# Reading the interface between a nanobody and a DUF3630 protein

The target, a bacterial DUF3630 family protein: MSGLKNILFSDKPGKPLEVDICAVPGWDGFDKLIQFLKNEYSVEIINCIDGPDARRWTLKAEGQEFELRHEDPYGNSLVAPTSASESIVRKIALDLEKRLAHLR

The starting binder, a nanobody (VHH): QVQLQESGGGLVQPGGSLRLSCAASGSISNILNMGWYRQTPGNQRELVATIIADVLIRYADSLKGRFTISRENAENTVYLQMNSLKPEDTAIYYCKYSLLTALFGDVDYWGQGTQVTVSS

Here is the predicted structure of the unmutated complex.
Amino acid sequence: MSGLKNILFSDKPGKPLEVDICAVPGWDGFDKLIQFLKNEYSVEIINCIDGPDARRWTLKAEGQEFELRHEDPYGNSLVAPTSASESIVRKIALDLEKRLAHLR
Amino acid sequence: QVQLQESGGGLVQPGGSLRLSCAASGSISNILNMGWYRQTPGNQRELVATIIADVLIRYADSLKGRFTISRENAENTVYLQMNSLKPEDTAIYYCKYSLLTALFGDVDYWGQGTQVTVSS
């Protein structure tokens, strides 16, 4: 929200790639991201875990599994749990950045 | 521009069953969720059941096991099967569709409601 970016990458050695989707925050924003991913990437929903203040959905696209996570109060993020899934997560993140830049 | 048509309400005896349906006029896409709510006089609408992203189903805790929400893919129709009805289920039942608009906007549509009355 603050700062100038819609998308923030956290790409540290030894850690899974994580991409914060700053422009689409909140619990209900998570649902909108899921529908976007279904529309644009034909994701298959493998597993859904909703807790009282967090969500972790496992998705599959282009043969790779990745996650959409929500953590109050931090927001929504894409996570590549393995190196094999990093390419699909980066592809989606860059696509979102392009689309979100056109909104503003 | 979307209009929701509810049907299936009416008078039923305790222990009976009803099946509510809700159909959208025209062709719609980008559905975030579809659900049923109910309202008694003097109270706010309360969630009965909802389908999120075509996969996650939630029910109000008090209704677990008696009501089943489902959908018909080809017609964007959502159903509420109500079994073992009790007088406390008497209410106006509303369907609600939420749609994704623009990039990450949303809009809600509500039906006009259908009366369900459970009385001996």
């Amino acid at each position: 929200m603050s700062g100038l970016k819609n998308i923030l990458f956290s790409d540290k050695p030894g850690k899974p790639l994580e991409v914060d989707i700053c422009a689409v925050p909140g619990w209900d924003g998570f649902d909108k991201l899921i529908q976007f991913l279904k529309n644009e990437y034909s994701v298959e929903i493998i597993n859904c875990i909703d807790g009282p203040d967090a969500r972790r959905w496992t998705l599959k696209a282009e043969g790779q599994e990745f996650e959409l996570r929500h953590e109050d109060p931090y927001g929504n993020s894409l996570v590549a749990p393995t190196s094999a899934s990093e390419s699909i997560v980066r592809k989606i993140a860059l696509d979102l950045e392009k689309r979100l830049a056109h909104l503003r | 521009q979307v209009q929701l048509q509810e049907s299936g309400g009416g008078l039923v005896q305790p222990g009976g069953s009803l099946r509510l349906s809700c159909a959208a006029s025209g062709s719609i896409s980008n559905i975030l969720n579809m659900g049923w709510y109910r309202q008694t006089p003097g109270n706010q609408r309360e969630l009965v059941a909802t389908i999120i992203a075509d996969v996650l189903i939630r029910y109000a805790d008090s209704l677990k096991g008696r009501f089943t929400i489902s959908r018909e893919n080809a017609e964007n129709t959502v159903y509420l099967q109500m079994n073992s009805l009790k007088p406390e289920d008497t209410a106006i039942y509303y369907c609600k569709y939420s749609l994704l608009t623009a990039l990450f906007g949303d809009v809600d549509y509500w039906g006009q409601g259908t009366q369900v009355t459970v009385s001996s």

Nothing here was measured at the bench: the structures and all effects on binding were computed. Residues are numbered sequentially along each chain, not by an antibody scheme.

The site had a helical side and a strand side. On the helical side, binder Phe104 in CDR3, the third binding loop, sat in a largely hydrophobic pocket formed by target Val24, Lys32, Leu33, Phe36, Leu96 and Leu100. Binder Leu100, Leu103 and Asp106 made further contacts from the same loop. On the strand side, CDR2 laid binder Ala53, Val55 and Leu56 against target Trp57. From CDR1, binder Asn30 hydrogen-bonded to target Asn39, and binder Leu32 rested on target Lys32 and Gln35.

## The helical pocket and the surface around target Trp57

The first candidate, bearing Ile31Gln and Phe104Ile, was predicted to stick to the target far worse than the starting binder, which remained the working design. Binder Ile31 in CDR1 had only grazed target Gln35, whereas Phe104 had filled the pocket and made a backbone hydrogen bond to target Lys32. The candidate could not be placed reliably on the target. A shorter, branched isoleucine may have left the pocket underfilled, though the two substitutions were not separated.

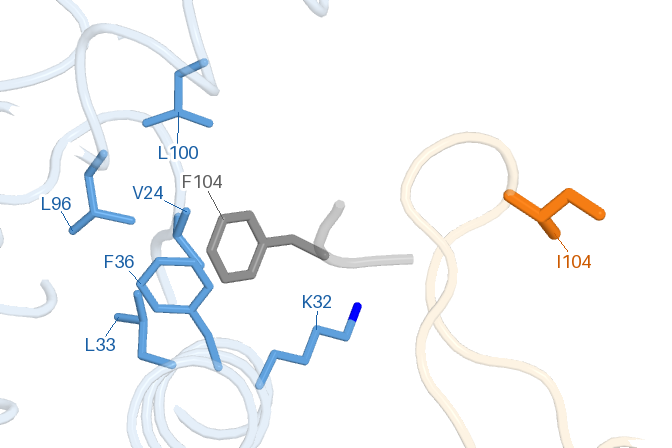
Phe104Ile overlaid on the earlier pose, with the old side chain gray, the new one orange, and target residues including Leu33, Phe36 and Leu96 blue. These views use one predicted model apiece and draw its polar contacts as dashes; a bond that most other predictions lack is treated as absent in the text.

The predicted effect of Val55Asn, Leu56Phe, Leu100Ile and Asp106Asn together was to weaken binding greatly. Binder Val55 had touched target Ile45 and, with Leu56, covered target Trp57. Binder Leu100 had lain against target Lys32 and Gln35, and Asp106 had formed a salt bridge with that lysine. With two loops altered and no dependable structure to inspect, no single substitution could be blamed.

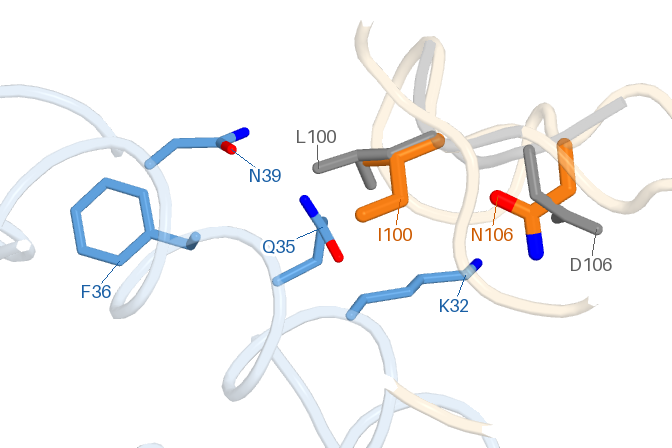
Leu100Ile and Asp106Asn overlaid on the earlier pose, beside target Lys32, Gln35, Phe36 and Asn39.

The Ile52Lys variant was predicted to engage the target far less strongly than the working design. Binder Ile52 in CDR2 had made only glancing contact with target Asp31. A lysine might seem a natural partner for that aspartate, yet no convincing complex emerged. Perhaps the position was too enclosed for a long, charged side chain, or isoleucine helped shape the loop.

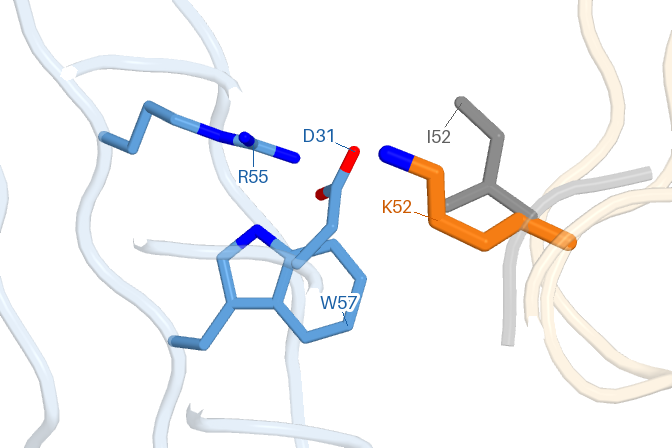
Ile52Lys overlaid on the earlier pose, near target Asp31, Arg55 and Trp57.

When introduced alone, Leu100Phe severely impaired predicted binding. The binder's leucine had fitted against target Lys32 and Gln35, polar residues whose methylene groups still offer a surface for packing. With phenylalanine, the binding mode became uncertain. Hydrophobicity alone was apparently insufficient, and a rigid ring may have been too bulky against this helix.

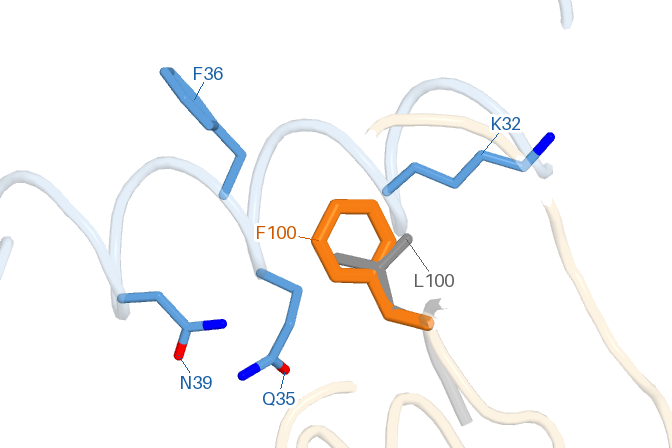
Binder Leu100Phe beside target Lys32, Gln35, Phe36 and Asn39.

With Leu32Ile and Phe104Tyr, the complex was expected to be far looser than with the working design. No trustworthy arrangement replaced the packing of binder Leu32 on the target helix and Phe104 in the pocket. Tyrosine adds a hydroxyl, which is costly to bury without a hydrogen-bond partner, but this pair could not distinguish that cost from the altered branching at position 32.

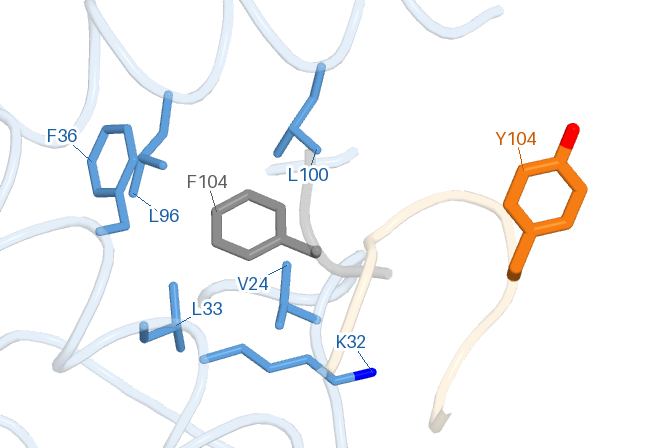
Phe104Tyr overlaid on the earlier pose, among target residues including Val24, Leu33, Phe36 and Leu96.

## Around target Lys38, Lys32 and Asp31

The candidate bearing Ile31Pro, Ile52Met, Asp54Asn and Leu56Pro was predicted to underperform the working design by a wide margin. Binder Asp54 had formed a salt bridge with target Lys38 and Leu56 had leaned on target Trp57, while the two isoleucines had made only light contact. The new contacts could not be established. Proline restricts the backbone and removes its amide hydrogen, so distortion of CDR1 or CDR2 was one possible cause among several.

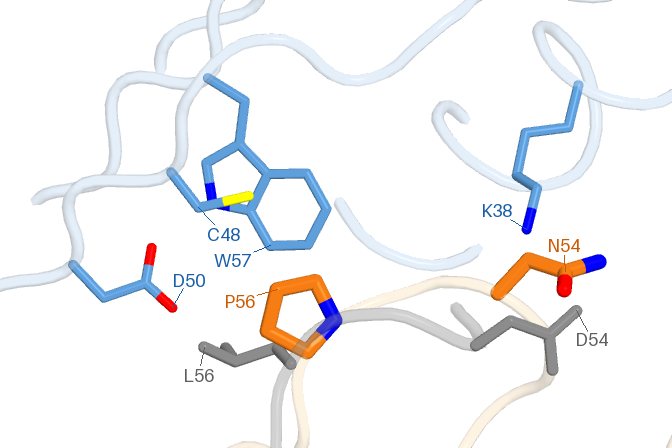
Asp54Asn and Leu56Pro with target Lys38, Cys48, Asp50 and Trp57.

The binder bearing Asp106Ser was predicted to stick better than the working design, and took its place. Binder Asp106 had both packed against target Lys32 and paired with its charge, whereas serine only brushed it. Lost contacts did not explain a gain. An exposed salt bridge often contributes little, because both charges must shed water to form it, and a small neutral residue may have suited CDR3 better.

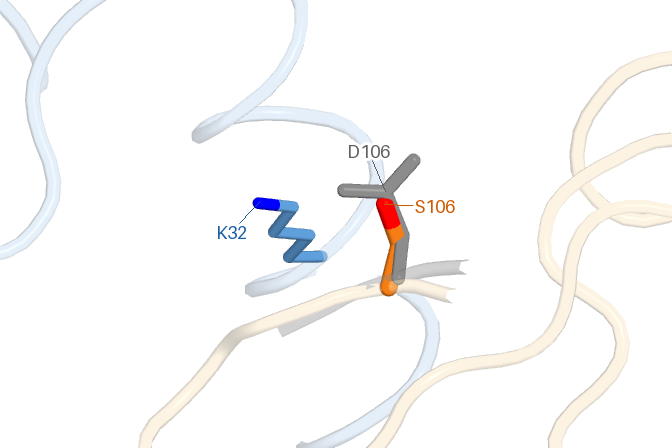
Asp106Ser beside target Lys32.

What Ala53Ile and Phe104Tyr did to modelled binding was weaken it sharply. Binder Ala53 had sat against target Trp57, with a backbone hydrogen bond to target Lys38, and such a close approach probably left little room for isoleucine. The candidate had no well-defined placement, however, and it also carried tyrosine at the pocket position, so either change could have been responsible.

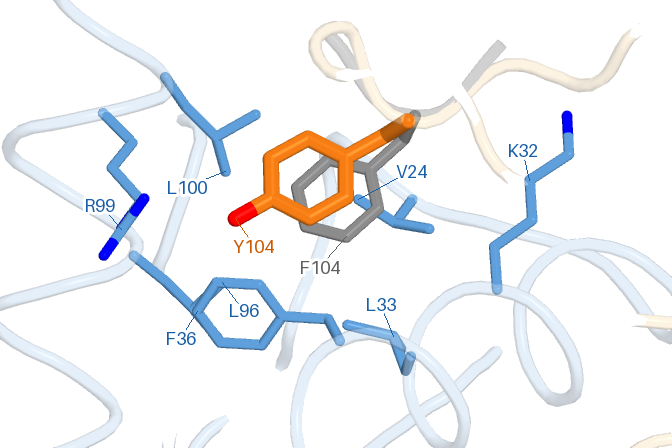
Phe104Tyr overlaid on the earlier pose, with target residues including Leu33, Phe36, Leu96 and Arg99.

The variant combining Leu32Pro and Ile52Leu was computed to engage the target far less strongly than the working design. In that design, binder Leu32 lay on target Lys32 and Gln35, and Ile52 now packed against target Asp31. Neither replacement could be located with confidence. Proline may have bent CDR1, or leucine may have fitted poorly where its isomer had sat.

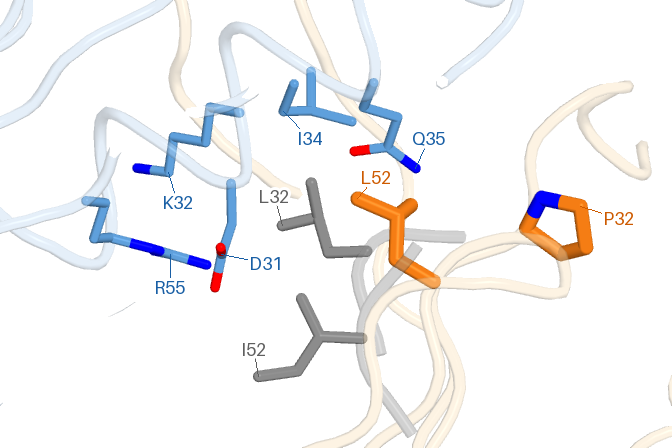
Ile52Leu and Leu32Pro with target Asp31, Lys32, Ile34, Gln35 and Arg55.

Introduced by itself, Ile52Phe greatly impaired predicted binding. Here the new contacts could be read: the ring kept isoleucine's contact with target Asp31 and also reached target Ile34 and Trp57. Touching more of the target evidently did not ensure a better fit. Together with the lysine result, this suggested that binder position 52 favored a compact, nonpolar side chain.

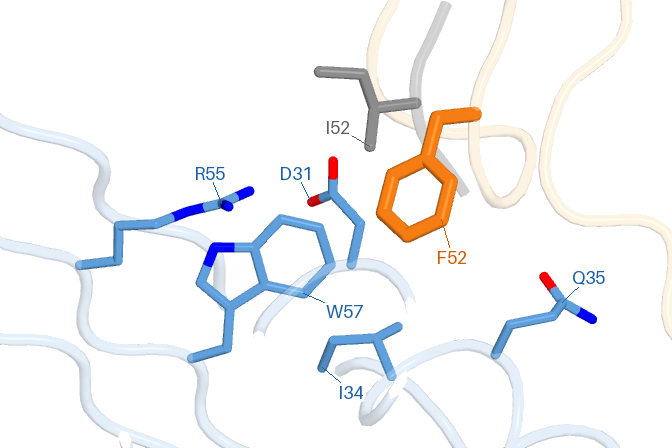
Ile52Phe among target Asp31, Ile34, Gln35, Arg55 and Trp57.

## CDR1 and the strand at target Asp50

The complex formed with Ser29Arg and Met34Val was predicted to be tighter, and both substitutions joined Ser106 in the working design. Neither CDR1 position made a lasting contact with the target before or after, so the contacts offered no explanation. An indirect effect on loop shape or overall charge was possible, but neither substitution could be credited alone.

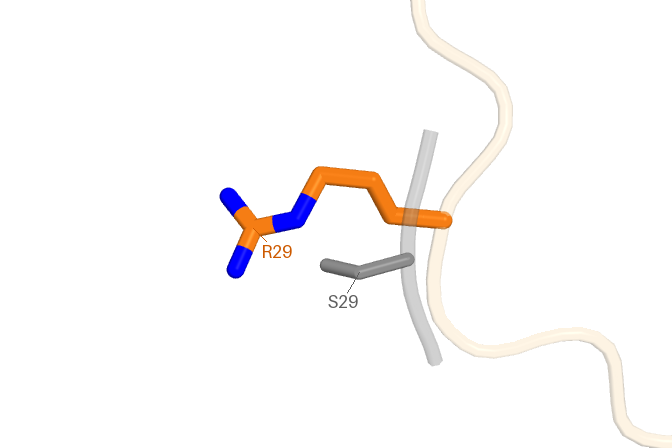
Ser29Arg, with no target residue near enough to be drawn.

The binder bearing Arg58Tyr underperformed the working design in the prediction, though less drastically than the earlier rejected candidates. Binder Arg58 in CDR2 had skimmed target Trp27 and Asp50, while tyrosine packed against Asp50 and hydrogen-bonded to it. Those added contacts may not have repaid the loss of a positive charge near an acidic residue. Arginine was retained.

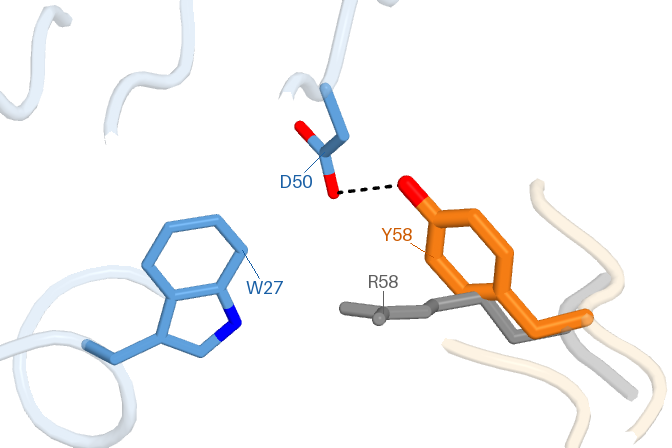
Arg58Tyr with target Trp27 and Asp50.

## CDR3 and its neighbors on the target helices

With Ala53Leu and Gly105Ser, the binder was expected to stick far worse than the working design. Binder Ala53 had been nestled by target Trp57 and Lys38, and Gly105 in CDR3 had lightly touched target Lys32. No reliable complex was obtained. Leucine may have crowded the interface, or serine may have disfavored a backbone turn open to glycine. As before, the larger residue at position 53 was not tested alone.

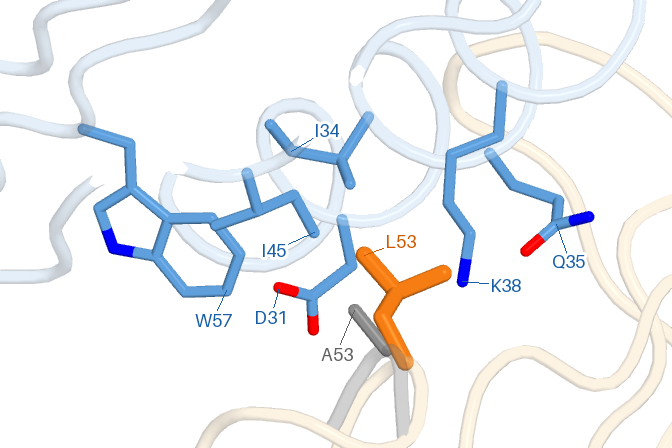
Ala53Leu overlaid on the earlier pose, with target residues including Ile34, Lys38, Ile45 and Trp57.

The computed effect of Phe104Tyr on its own was to weaken binding greatly. Phenylalanine had been seated among the target's nonpolar side chains, and one added hydroxyl left the binder without a clear docking position. This isolated what the two earlier tyrosine candidates could only suggest. The likely reason was that the pocket lacked either the room or a polar partner for that group.

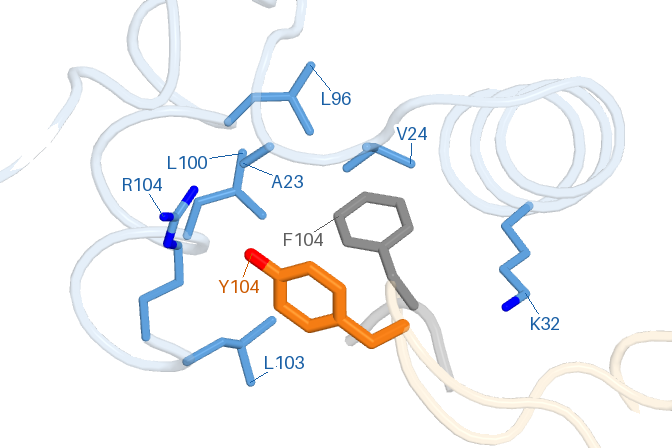
Phe104Tyr with target residues including Val24, Lys32, Leu96, Leu100 and Leu103.

The variant carrying Asn30Asp, Leu32Gly, Leu100Tyr and Leu103Ser was predicted to engage the target far less strongly than the working design. Binder Asn30 had hydrogen-bonded to target Asn39, binder Leu32 and Leu100 had both lain against target Lys32 and Gln35, and binder Leu103 had covered target Phe36, Arg99 and Leu103. The resulting geometry was unresolved. Replacing three leucines at once plausibly dismantled much of the packing on the helical side, though each change's share was unknown.

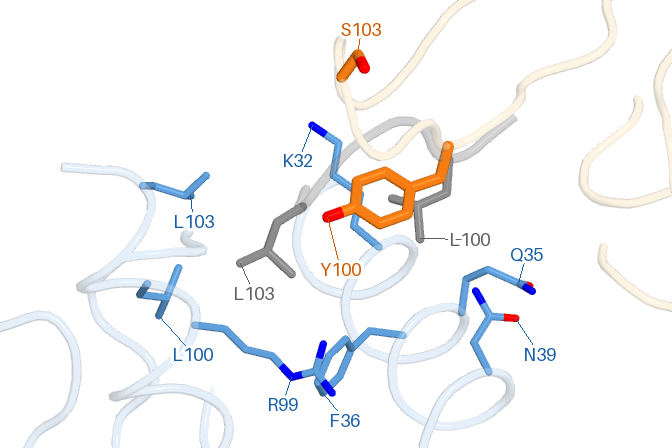
Binder Leu100Tyr and Leu103Ser overlaid on the earlier pose, with target residues including Lys32, Gln35, Phe36 and Arg99.

## The polar rim and the hydrophobic pocket

Introduced together, Leu32Ile, Asp54Gly, Arg58Lys and Thr101Val improved predicted binding, and all four entered the working design. Binder Lys58 packed against target Asp50 and formed a salt bridge where arginine had made only faint contact, although it also came near the like charge of target Arg55. Binder Ile32 kept leucine's contact with target Asp31 but gave up those with Lys32 and Gln35. Binder Gly54 lost what had become a marginal contact with target Lys38, and position 101 in CDR3 had no steady contact in either form.

Elsewhere, the unchanged binder Leu100 gained packing against target Phe36. The new salt bridge fitted the idea that position 58 favored a positive charge, but the benefit belonged to the four substitutions as a group.

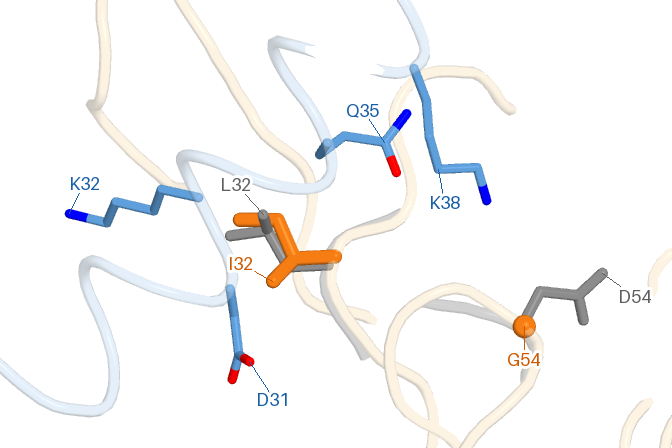
Leu32Ile and Asp54Gly with target Asp31, Lys32, Gln35 and Lys38.

The complex with Leu56Trp and Phe104Met was modelled as far looser than that of the working design. Binder Leu56 had rested on target Asp50 and Trp57, and Phe104 had still occupied the pocket. The candidate found no credible fit. Tryptophan may have been too large for the strand surface, while flexible methionine may have been a poor stand-in for a flat ring.

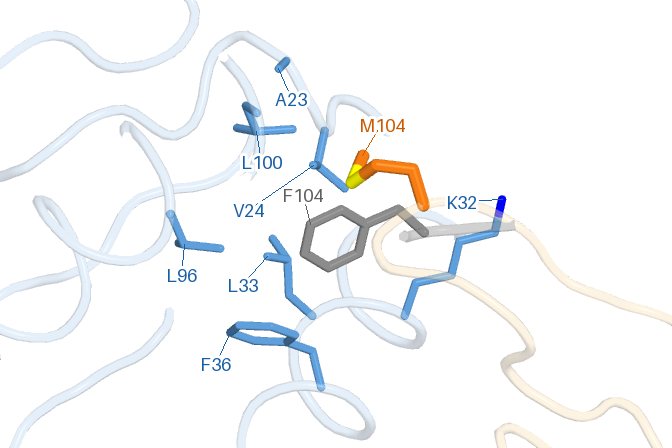
Phe104Met overlaid on the earlier pose, with target residues including Val24, Leu33, Phe36 and Leu96.

The binder bearing Ile31Arg was predicted to fall far short of the working design. Binder Ile31 had scarcely reached target Gln35, yet with arginine the whole placement became doubtful. So slight a contact did not account for so large a loss. Isoleucine may have supported the conformation of CDR1, or the new charge may have been unwelcome near target Lys38.

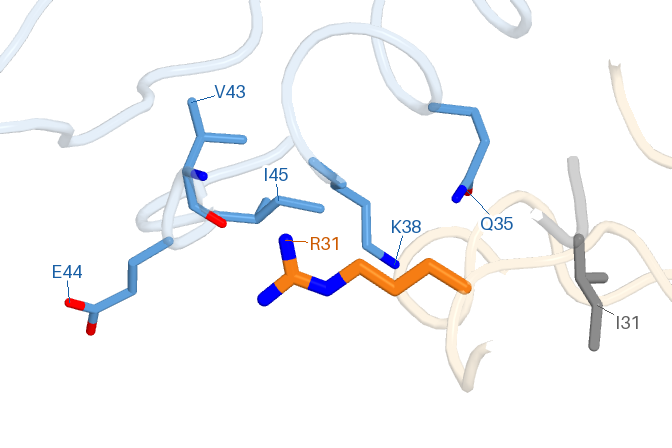
Ile31Arg overlaid on the earlier pose, with target Gln35, Lys38, Val43, Glu44 and Ile45.

## The whole interface

The best design carried Ser29Arg, Leu32Ile, Met34Val, Asp54Gly, Arg58Lys, Thr101Val and Asp106Ser. It was predicted to bind far better than the starting nanobody, and its interface was modelled with confidence.

Its sequence: QVQLQESGGGLVQPGGSLRLSCAASGSIRNIINVGWYRQTPGNQRELVATIIAGVLIKYADSLKGRFTISRENAENTVYLQMNSLKPEDTAIYYCKYSLLVALFGSVDYWGQGTQVTVSS

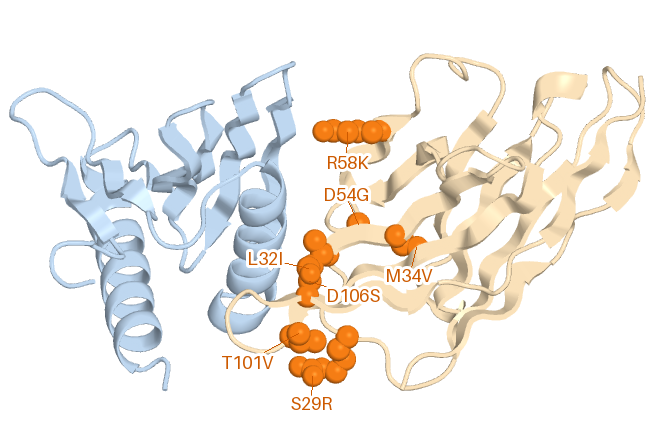
The final complex, with the target pale blue, the binder pale orange and the side chains that differ from the start as orange spheres.

On the helical side, the predictions favored phenylalanine at binder position 104 to fill the pocket, flanked by leucines at 100 and 103 against target Phe36. On the strand side, they favored compact nonpolar residues around target Trp57: binder Ile52, Ala53, Val55 and Leu56. Single substitutions supported keeping binder Phe104, Leu100 and Ile52, as well as Ile31 despite its slight contact. The case for binder Ala53, Val55, Leu56 and Leu103, and for Asn30 with its hydrogen bond to target Asn39, rested on contacts and combined changes.

The predicted gains came from around this core. Serine was favored over aspartate at binder position 106, and a positive side chain at 58 appeared to suit target Asp50, while the other retained substitutions were supported only in groups. The predictions argued against a hydroxyl on the ring at binder position 104, aromatic bulk at 52 or 100, a long positive side chain at 31 or 52, and tyrosine at 58. Less directly, they also argued against enlarging Ala53 or placing proline at the tested positions in CDR1 and CDR2.